# Nanobody designs against a Phytohabitans anti-sigma factor antagonist

Target, the anti-sigma factor antagonist from Phytohabitans: MTRLTTTVRIGQRYVRLSLAGEIDLSSVDVLLRGQGEALAGAATRRLHGVVVDLDRVTFLDSTGIGVLVGGFREASAAGLTYRLENPHGAVARVLDVSGVLPTLAPPRRAA

Starting nanobody, numbered sequentially along the chain: DVQLQASGGGSVQAGGSLRLSCVASQNRTRAFYMGWYRQVPGSQRERVALIFLSYKIYAGSVEGRFTISRDNAKNSIYLQMNNLKPEDSAVYYCRAFFSEDYWGQGTQVTVSS

The predicted pose of the binder on its target:
């Protein structure tokens, strides 16, 4: 069993990339492949973008943050939105301290 | 249906240099990421260098000695390997993602002491 697993689900407006496990140098290849699949899926289906679900992520370091930022930049270049959802515990604190949340997880607008 | 052609391997004395090249069979779309991996018989394949947009990730054992570079117009990458050591001897594989992963056939690097 790998230390990180990815699941891609095609929604009506977004591709949801669900991550489970630890994101670090040892697992970043799995994250990159998952992001690539999600972005390609969104682009070919002309969806609005990608949502990265961190609900089951238990560890995230600076390498992982860099790859997430890179995913955002690649999505933006393709005209797609990219946002993080459901960080918690230590993962939420690392994202907050790194200063990426205003870009990667902006507050949602009320419906 | 994408093929990756790796080249530039060979034999060299310790302290020497080699430059690997990897060219994808199509250049109409940019690969999401590309990289170099290496494998010694009996061991798992390990990441040597990877490029994703402006981010470059190196194995600790090669940082400062190896440089990955990318030509987006040709969907090609290069690995400049300086100050080679016997521990760098391996088959080097290139990798590229075009909606899915593709791997090259490998090129042998042999560093003698």
């Amino acid at each position: 069993m790998t230390r990180l697993t990815t699941t891609v689900r095609i929604g009506q407006r977004y591709v949801r990339l669900s991550l489970a496990g630890e994101i670090d140098l040892s697992s970043v290849d799995v994250l990159l492949r998952g992001q690539g699949e999600a972005l390609a899926g969104a682009a070919t289906r002309r969806l609005h973008g990608v949502v990265v679900d961190l609900d089951r992520v238990t560890f995230l370091d600076s390498t992982g943050i860099g790859v997430l930022v890179g995913g955002f930049r690649e999505a933006s270049a393709a005209g797609l939105t990219y946002r993080l959802e459901n960080p918690h515990g230590a993962v939420a604190r690392v994202l907050d301290v790194s200063g990426v949340l205003p870009t990667l997880a902006p507050p949602r607008r009320a419906a | 249906d994408v093929q990756l052609q790796a080249s530039g391997g060979g034999s060299v004395q310790a302290g020497g240099s080699l430059r690997l090249s990897c060219v994808a069979s199509q250049n109409r779309t940019r690969a999401f990421y590309m990289g170099w991996y290496r494998q010694v018989p009996g061991s798992q394949r390990e990441r040597v260098a990877l490029i994703f947009l402006s981010y470059k990730i190196y194995a600790g054992s090669v940082e400062g000695r190896f440089t990955i570079s990318r030509d987006n117009a040709k969907n090609s990458i290069y690995l400049q390997m300086n100050n080679l050591k016997p521990e760098d001897s391996a088959v080097y594989y290139c990798r590229a993602f075009f909606s899915e992963d593709y791997w090259g056939q490998g090129t042998q690097v042999t560093v003698s002491s």

All structures and binding effects described here are computed predictions, not measurements.

## 1. Y33F

Y33F makes the modelled interaction much weaker than that of the starting design, our first reference. The binder's Y33, in CDR1, rests against target L32 and R33. With phenylalanine there, no reliable binding pose emerges. The tyrosine has no hydrogen bond to the target, so its contacts do not explain why removing the hydroxyl costs so much.

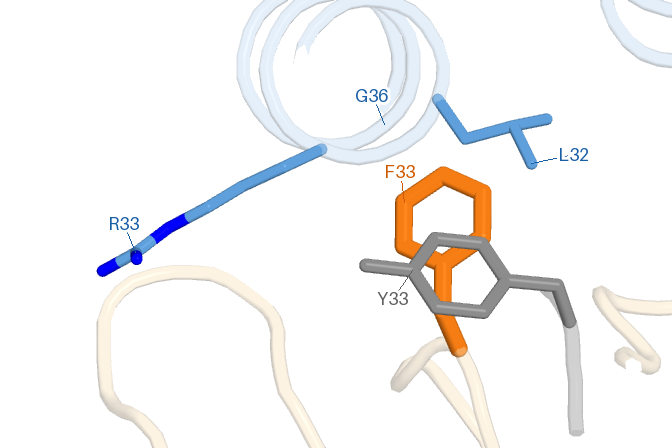
Y33F beside target L32, R33 and G36, with the old side chain gray, the new one orange and target residues blue. Throughout, dashed lines are the polar contacts of just the one model drawn; the text goes by what most predictions agree on, which may be fewer bonds.

## 2. Y33M

Y33M is predicted to bind far worse than the reference. A flexible chain replaces the ring that lay against target L32 and R33, and the complex cannot be placed with confidence. Hydrophobic character alone seems insufficient here in the starting background.

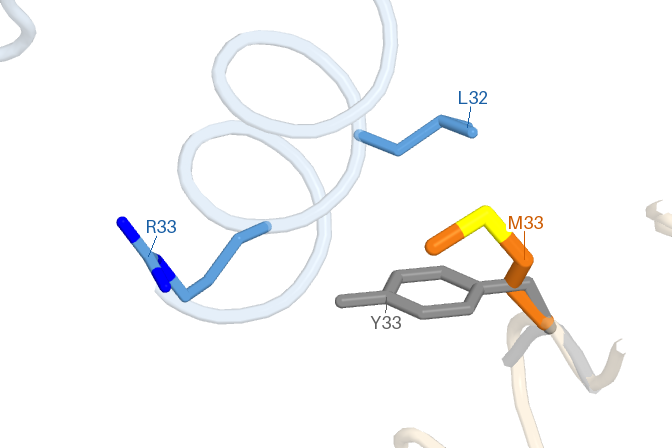
Y33M laid onto the reference pose, near target L32 and R33.

## 3. F32Y

F32Y makes the modelled interaction much stronger. This CDR1 ring keeps its contacts with target L32, Q35, G36, L39 and E74, and its new hydroxyl forms a hydrogen bond to target Q35. Adding a polar partner without sacrificing packing probably accounts for the gain. The design becomes the reference.

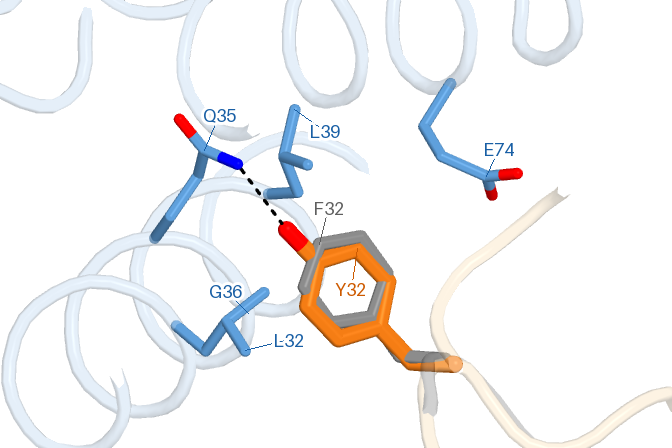
F32Y among target L32, Q35, G36, L39 and E74.

## 4. Y32T/Y55S/R95D/F97H

Y32T/Y55S/R95D/F97H is computed to be highly unfavorable, and its pose is uncertain. In the reference, binder Y32 packs broadly and bonds to target Q35, Y55 in CDR2 covers target G66, and F97 in CDR3 lies on target G36 and E37. All three give way to smaller, more polar residues. R95D removes a positive charge near target R33 but may put an acid close to target D29. Lost aromatic surface is a plausible cause, though no edit is isolated.

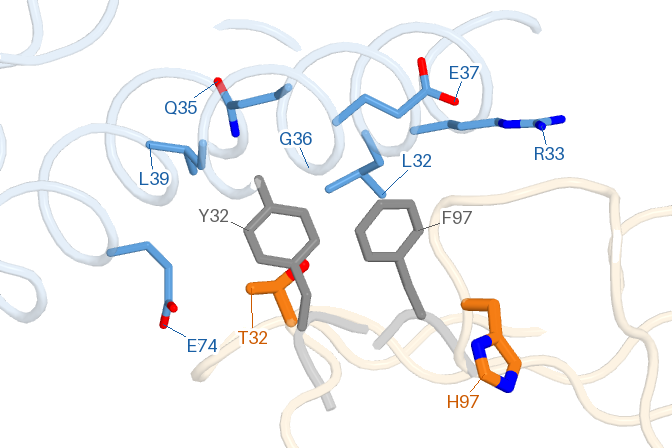
Y32T and F97H laid onto the reference pose, near target L32, R33, Q35, G36, E37 and E74.

## 5. I57L

With I57L, the modelled interaction gets weaker. The CDR2 isoleucine sits against target V28, whereas leucine only grazes target V28 and T63. Binder F52 also loses contact with target E74. Moving the side chain's branch point appears to loosen the fit in this background.

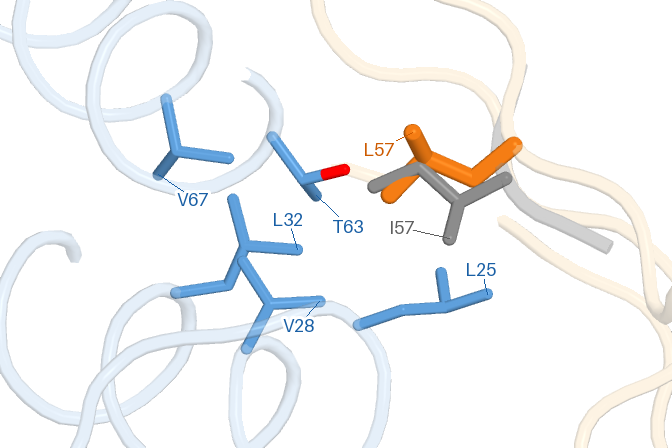
I57L near target L25, V28 and T63.

## 6. T29R/Y33F/Y55L/I57L

T29R/Y33F/Y55L/I57L is predicted to bind better, and all four edits are carried into the new reference. Binder L55 reaches target V67 as well as G66, which the tyrosine already touched. Binder L57 now settles against target L25, V28 and T63, extending the largely nonpolar CDR2 contact. Binder F33 keeps target L32 but leaves R33, and position 29 in CDR1 has no lasting contact before or after.

Elsewhere, binder R95 gains a salt bridge to target D29, binder F97 picks up target R33, and binder Y32 loses target L32. Y33F and I57L were each unfavorable alone, so their effects appear to depend on the surrounding sequence. Leucine at 55 may let CDR2 seat differently, but no single edit can be credited.

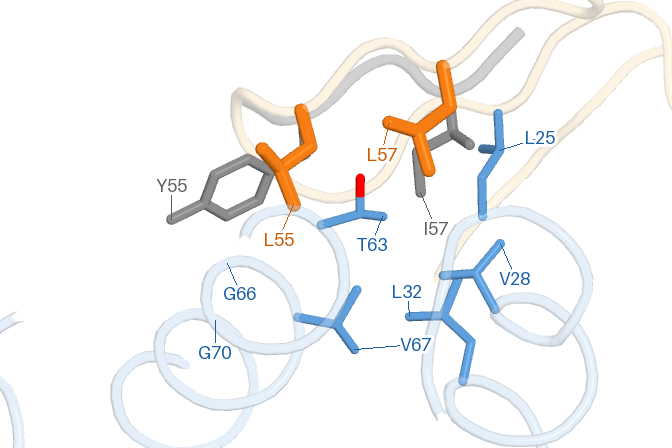
I57L and Y55L beside target L25, V28, T63, G66 and V67.

## 7. Y32H/R95D/F97R/D101E

The modelled interaction gets much weaker with Y32H/R95D/F97R/D101E, and no dependable pose is found. The edits replace the binder tyrosine bonded to target Q35, the arginine paired with target D29, and the ring lying across target R33, G36 and E37. Binder D101, in CDR3, had only brushed target R33. An acid at 95 facing target D29 and an arginine at 97 beside target R33 could both be repelled, though their effects cannot be separated.

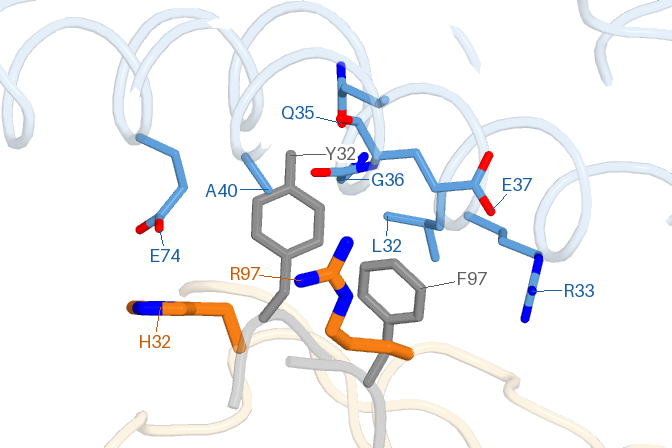
Y32H and F97R laid onto the reference pose, near target R33, Q35, G36, E37 and E74.

## 8. Y58R

Y58R leaves predicted binding about the same, so the reference stands. Tyrosine and arginine at this CDR2 position both barely reach target L25. A side chain so peripheral can apparently take on a charge with little consequence.

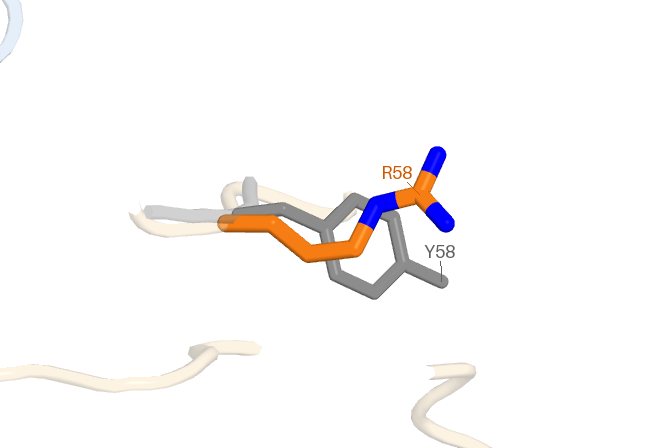
Y58R, with no target residue close enough to be drawn.

## 9. R28S/A31P/L53I/E100R

R28S/A31P/L53I/E100R is computed to be roughly neutral and is not kept. Binder positions 28 and 31 in CDR1 and 100 in CDR3 have no persistent target contact with either set of side chains. In CDR2, isoleucine at 53 meets target G70 and E74 just as leucine does. Binder Y32 regains target L32 without an evident benefit. The result fits a set of changes that are conservative or away from the interface.

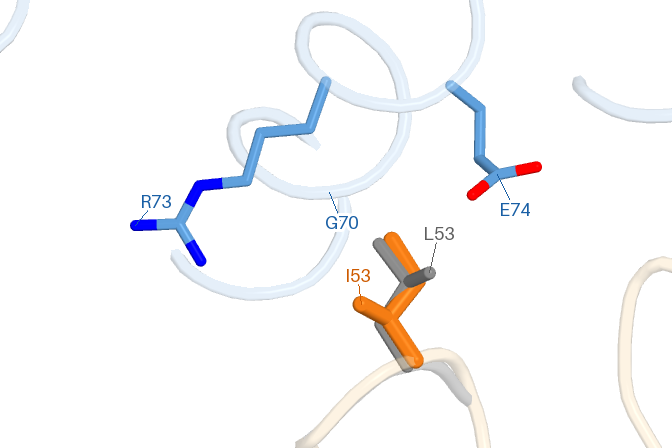
L53I beside target G70, R73 and E74.

## 10. F52W/L55I/Y58E/D101Q

F52W/L55I/Y58E/D101Q is predicted to bind much worse, with no trustworthy pose. In the reference, F52 in CDR2 fits among target L32, V67, G70 and E74, and binder L55 covers target G66 and V67. Tryptophan may be too bulky for that site, and isoleucine's branching may fit less well. Binder Y58 and D101 make only marginal contact, but their replacements could also contribute.

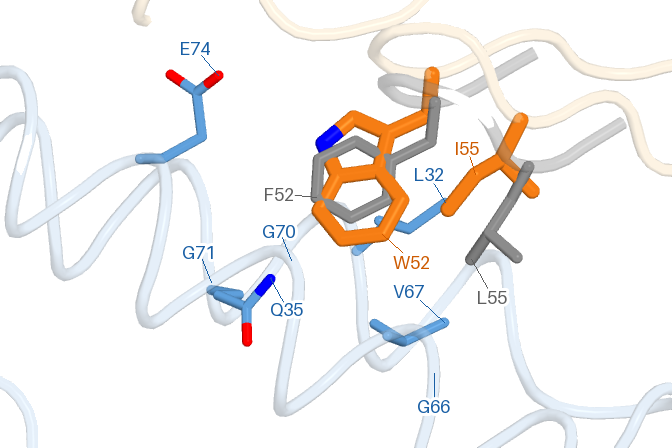
F52W and L55I near target L32, G66, V67, G70 and E74.

## 11. L57M

L57M produces little change in the modelled interaction, and leucine is retained. Methionine touches the same target residues, L25, V28 and T63, suggesting that this patch accepts more than one aliphatic shape. Nearby, binder L50 shifts from target L32 to D29. Framework residues Y37 and R47 stop packing against target D29, although their polar bonds remain.

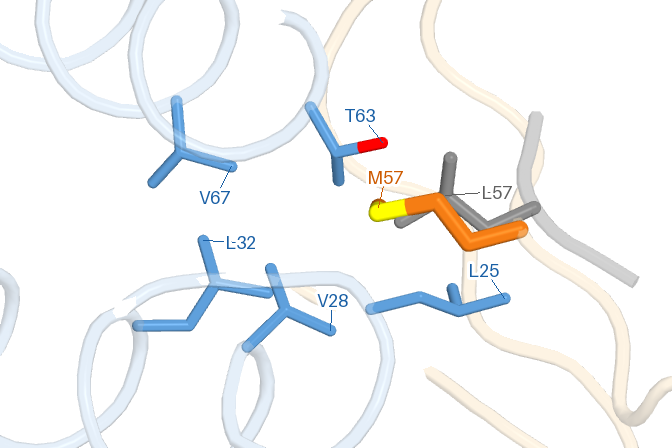
L57M beside target L25, V28 and T63.

## 12. F52Y

F52Y is computed to be unfavorable. The ring still contacts target L32, V67, G70 and E74, and tyrosine adds hydrogen bonds to target Q35 and E74 and to the backbone of G70 and G71. However, binder L55 loses target V67 and binder F97 loses target E37. Burying the hydroxyl may cost more than its bonds return, or nudge neighboring residues out of place. The substitution that helped at binder position 32 does not transfer to this site.

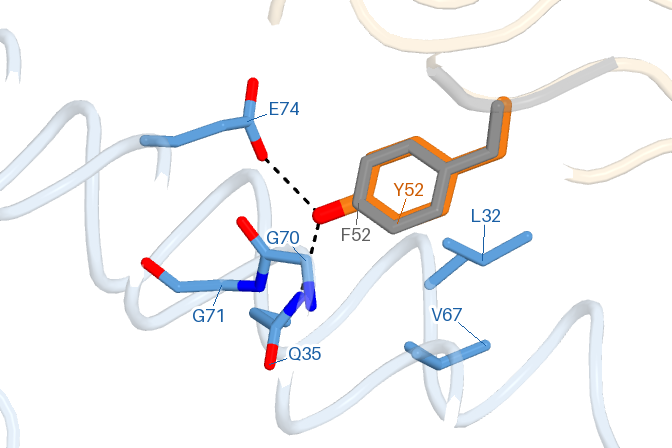
F52Y among target L32, Q35, V67, G70, G71 and E74.

## 13. Y32R/L53F/L57I/F97L

Y32R/L53F/L57I/F97L weakens the modelled interaction greatly. Binder R32 gains a salt bridge to target E74 and a hydrogen bond to the backbone of target L32, but gives up tyrosine's bond to Q35 and its contact with L39. Binder F53 adds target R73, while I57 keeps leucine's partners. Binder L97 only skims target R33, where phenylalanine spanned R33, G36 and E37, and binder F52 loses target E74. The new contacts may fail to offset losing the rings at 32 and 97, although no edit can be singled out.

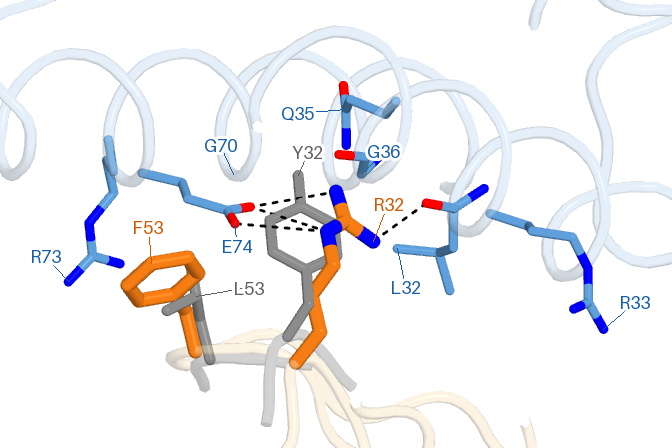
Y32R and L53F near target L32, Q35, G36, G70, R73 and E74.

## 14. F52E

F52E is predicted to bind far worse. Glutamate abandons the ring's contacts with target L32, V67 and E74 and scarcely reaches G70. Its neighbors suffer too: binder L53 moves from target G70 and E74 to R73, and binder L55 leaves target G66. Binder Y32 does pick up target L32. An acid probably suits this site poorly, since it is largely nonpolar and bordered by the target's own E74.

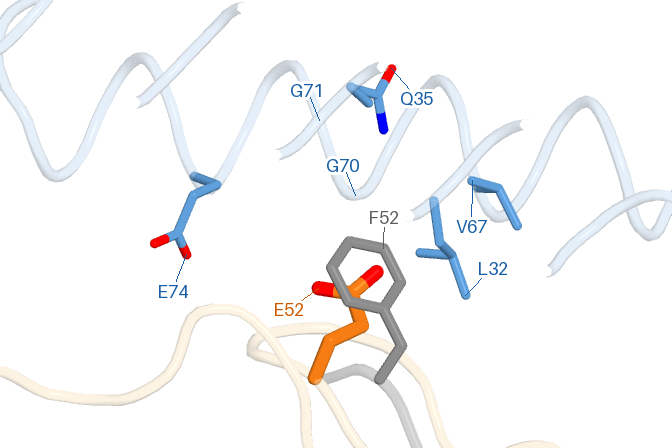
F52E near target L32, V67, G70 and E74.

## 15. F97Q

The modelled interaction gets weaker with F97Q. Glutamine keeps contact with target R33 but no longer covers G36 and E37. Glycine leaves an open patch on a helix, and a flat ring probably fills it better than a narrow polar chain, even with charged residues on either side.

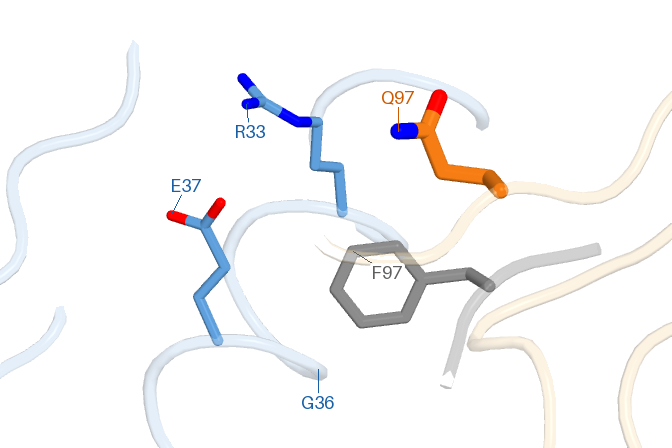
F97Q beside target R33, G36 and E37.

## 16. F52S

F52S is computed to be strongly unfavorable. Serine holds no stable contact with the target. Binder L53 also loses target G70 and binder L55 loses target G66, although binder Y32 gains target L32. Because serine is uncharged, this suggests that losing the ring is damaging in itself, and that F52 helps seat the rest of CDR2.

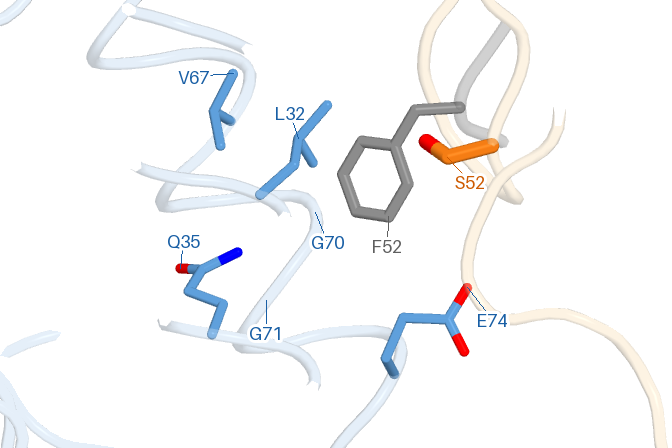
F52S near target L32, V67, G70 and E74.

## 17. R30S/Y32W/L57Y/Y58K

R30S/Y32W/L57Y/Y58K is predicted to bind much worse, and the binder's placement becomes unreliable. R30S removes the CDR1 arginine that forms a salt bridge with target E74, while Y32W removes the hydroxyl bonded to target Q35. L57Y puts a large ring where leucine fitted against target L25, V28 and T63, and Y58K alters a peripheral position. Lost polar bonds and crowding are both possible causes.

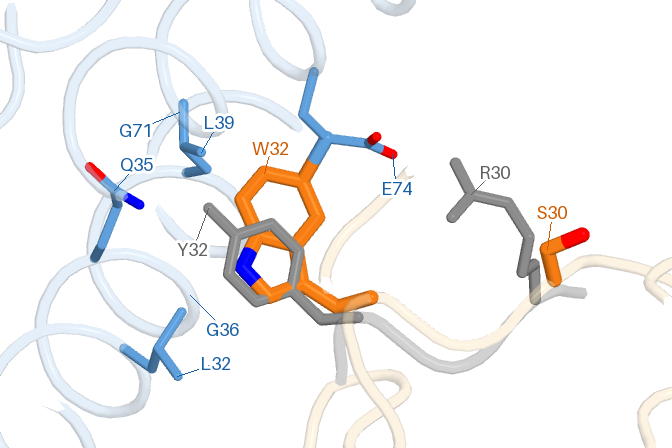
Y32W and R30S near target Q35, G36, L39 and E74.

## 18. L55R

L55R makes the modelled interaction weaker. Arginine still touches target G66 but loses V67, and binder F52 loses target E74. The new charge finds no partner, so a compact nonpolar side chain seems the better match for this stretch of helix.

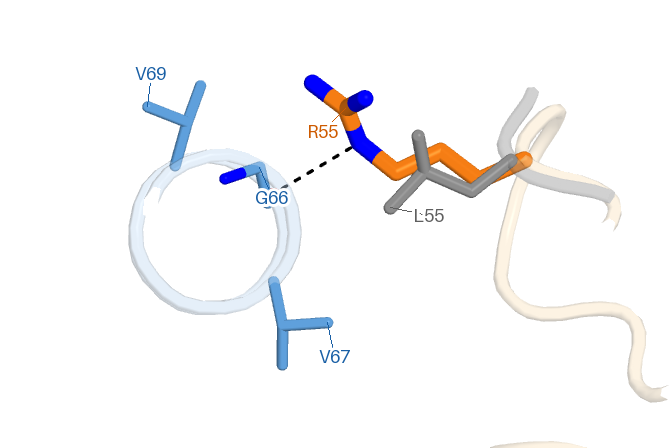
L55R beside target G66, V67 and V69.

## 19. D101F

D101F is computed to be very unfavorable, with no well-defined pose. Binder D101 has only a glancing contact with target R33 in the reference, which does not explain so large an effect. It formed a salt bridge with that arginine in the starting design, so its charge may still matter. Alternatively, phenylalanine may disturb the shape of CDR3.

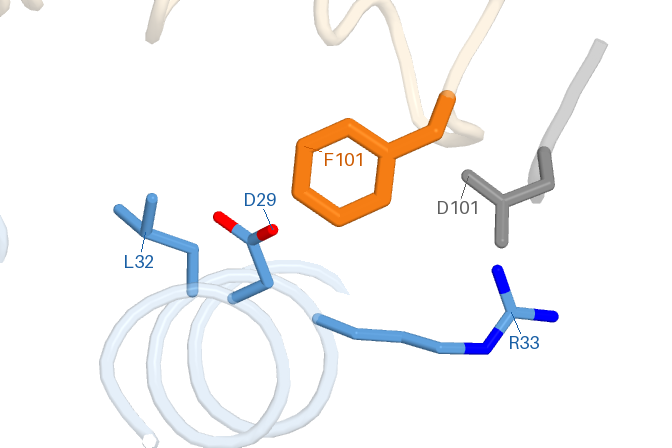
D101F near target D29, L32 and R33.

## What the predictions favor

The best design overall is design 6, which carries T29R/F32Y/Y33F/Y55L/I57L. It is predicted to bind far better than the start, with a confidently modelled interface.

Final sequence: DVQLQASGGGSVQAGGSLRLSCVASQNRRRAYFMGWYRQVPGSQRERVALIFLSLKLYAGSVEGRFTISRDNAKNSIYLQMNNLKPEDSAVYYCRAFFSEDYWGQGTQVTVSS

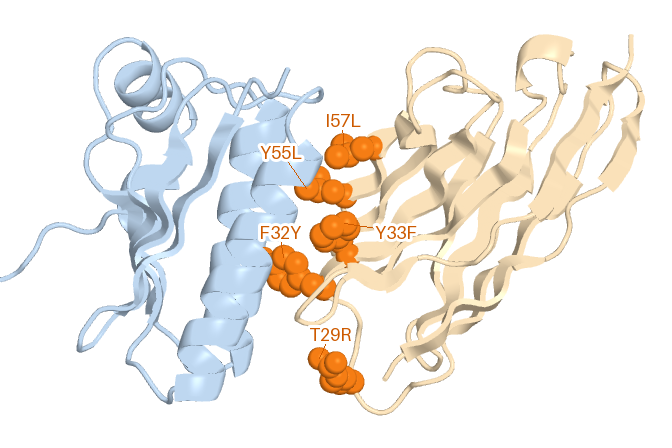
The final complex, with the target pale blue, the binder pale orange and side chains that differ from the start as orange spheres.

The predictions favor aromatic rings laid over the glycine-bearing faces of the target's helices. Binder position 32 does best with tyrosine, which covers target G36 and L39 and bonds to Q35. Position 52 prefers phenylalanine against target L32, V67 and G70, and position 97 prefers it across target R33, G36 and E37.

Around these rings, aliphatic CDR2 residues are favored: leucine at 50 on target L32, leucine or isoleucine at 53 on G70 and E74, leucine at 55 on G66 and V67, and leucine or methionine at 57 on L25, V28 and T63. Binder F33 and L57 belong with the edits that accompanied them, since each was unfavorable when introduced alone.

Polar contacts complete the modelled interface. Binder Y37, R47 and R95 engage target D29, and binder R30 pairs with target E74, although none of these was edited on its own. Binder position 58 tolerates arginine, and 28, 31 and 100 appear permissive.

The predictions argue against small, acidic or hydroxyl-bearing replacements for binder F52, arginine at 55, glutamine at 97 and phenylalanine in place of D101. Extra hydrogen bonds or salt bridges appear worthwhile only when the surrounding packing survives.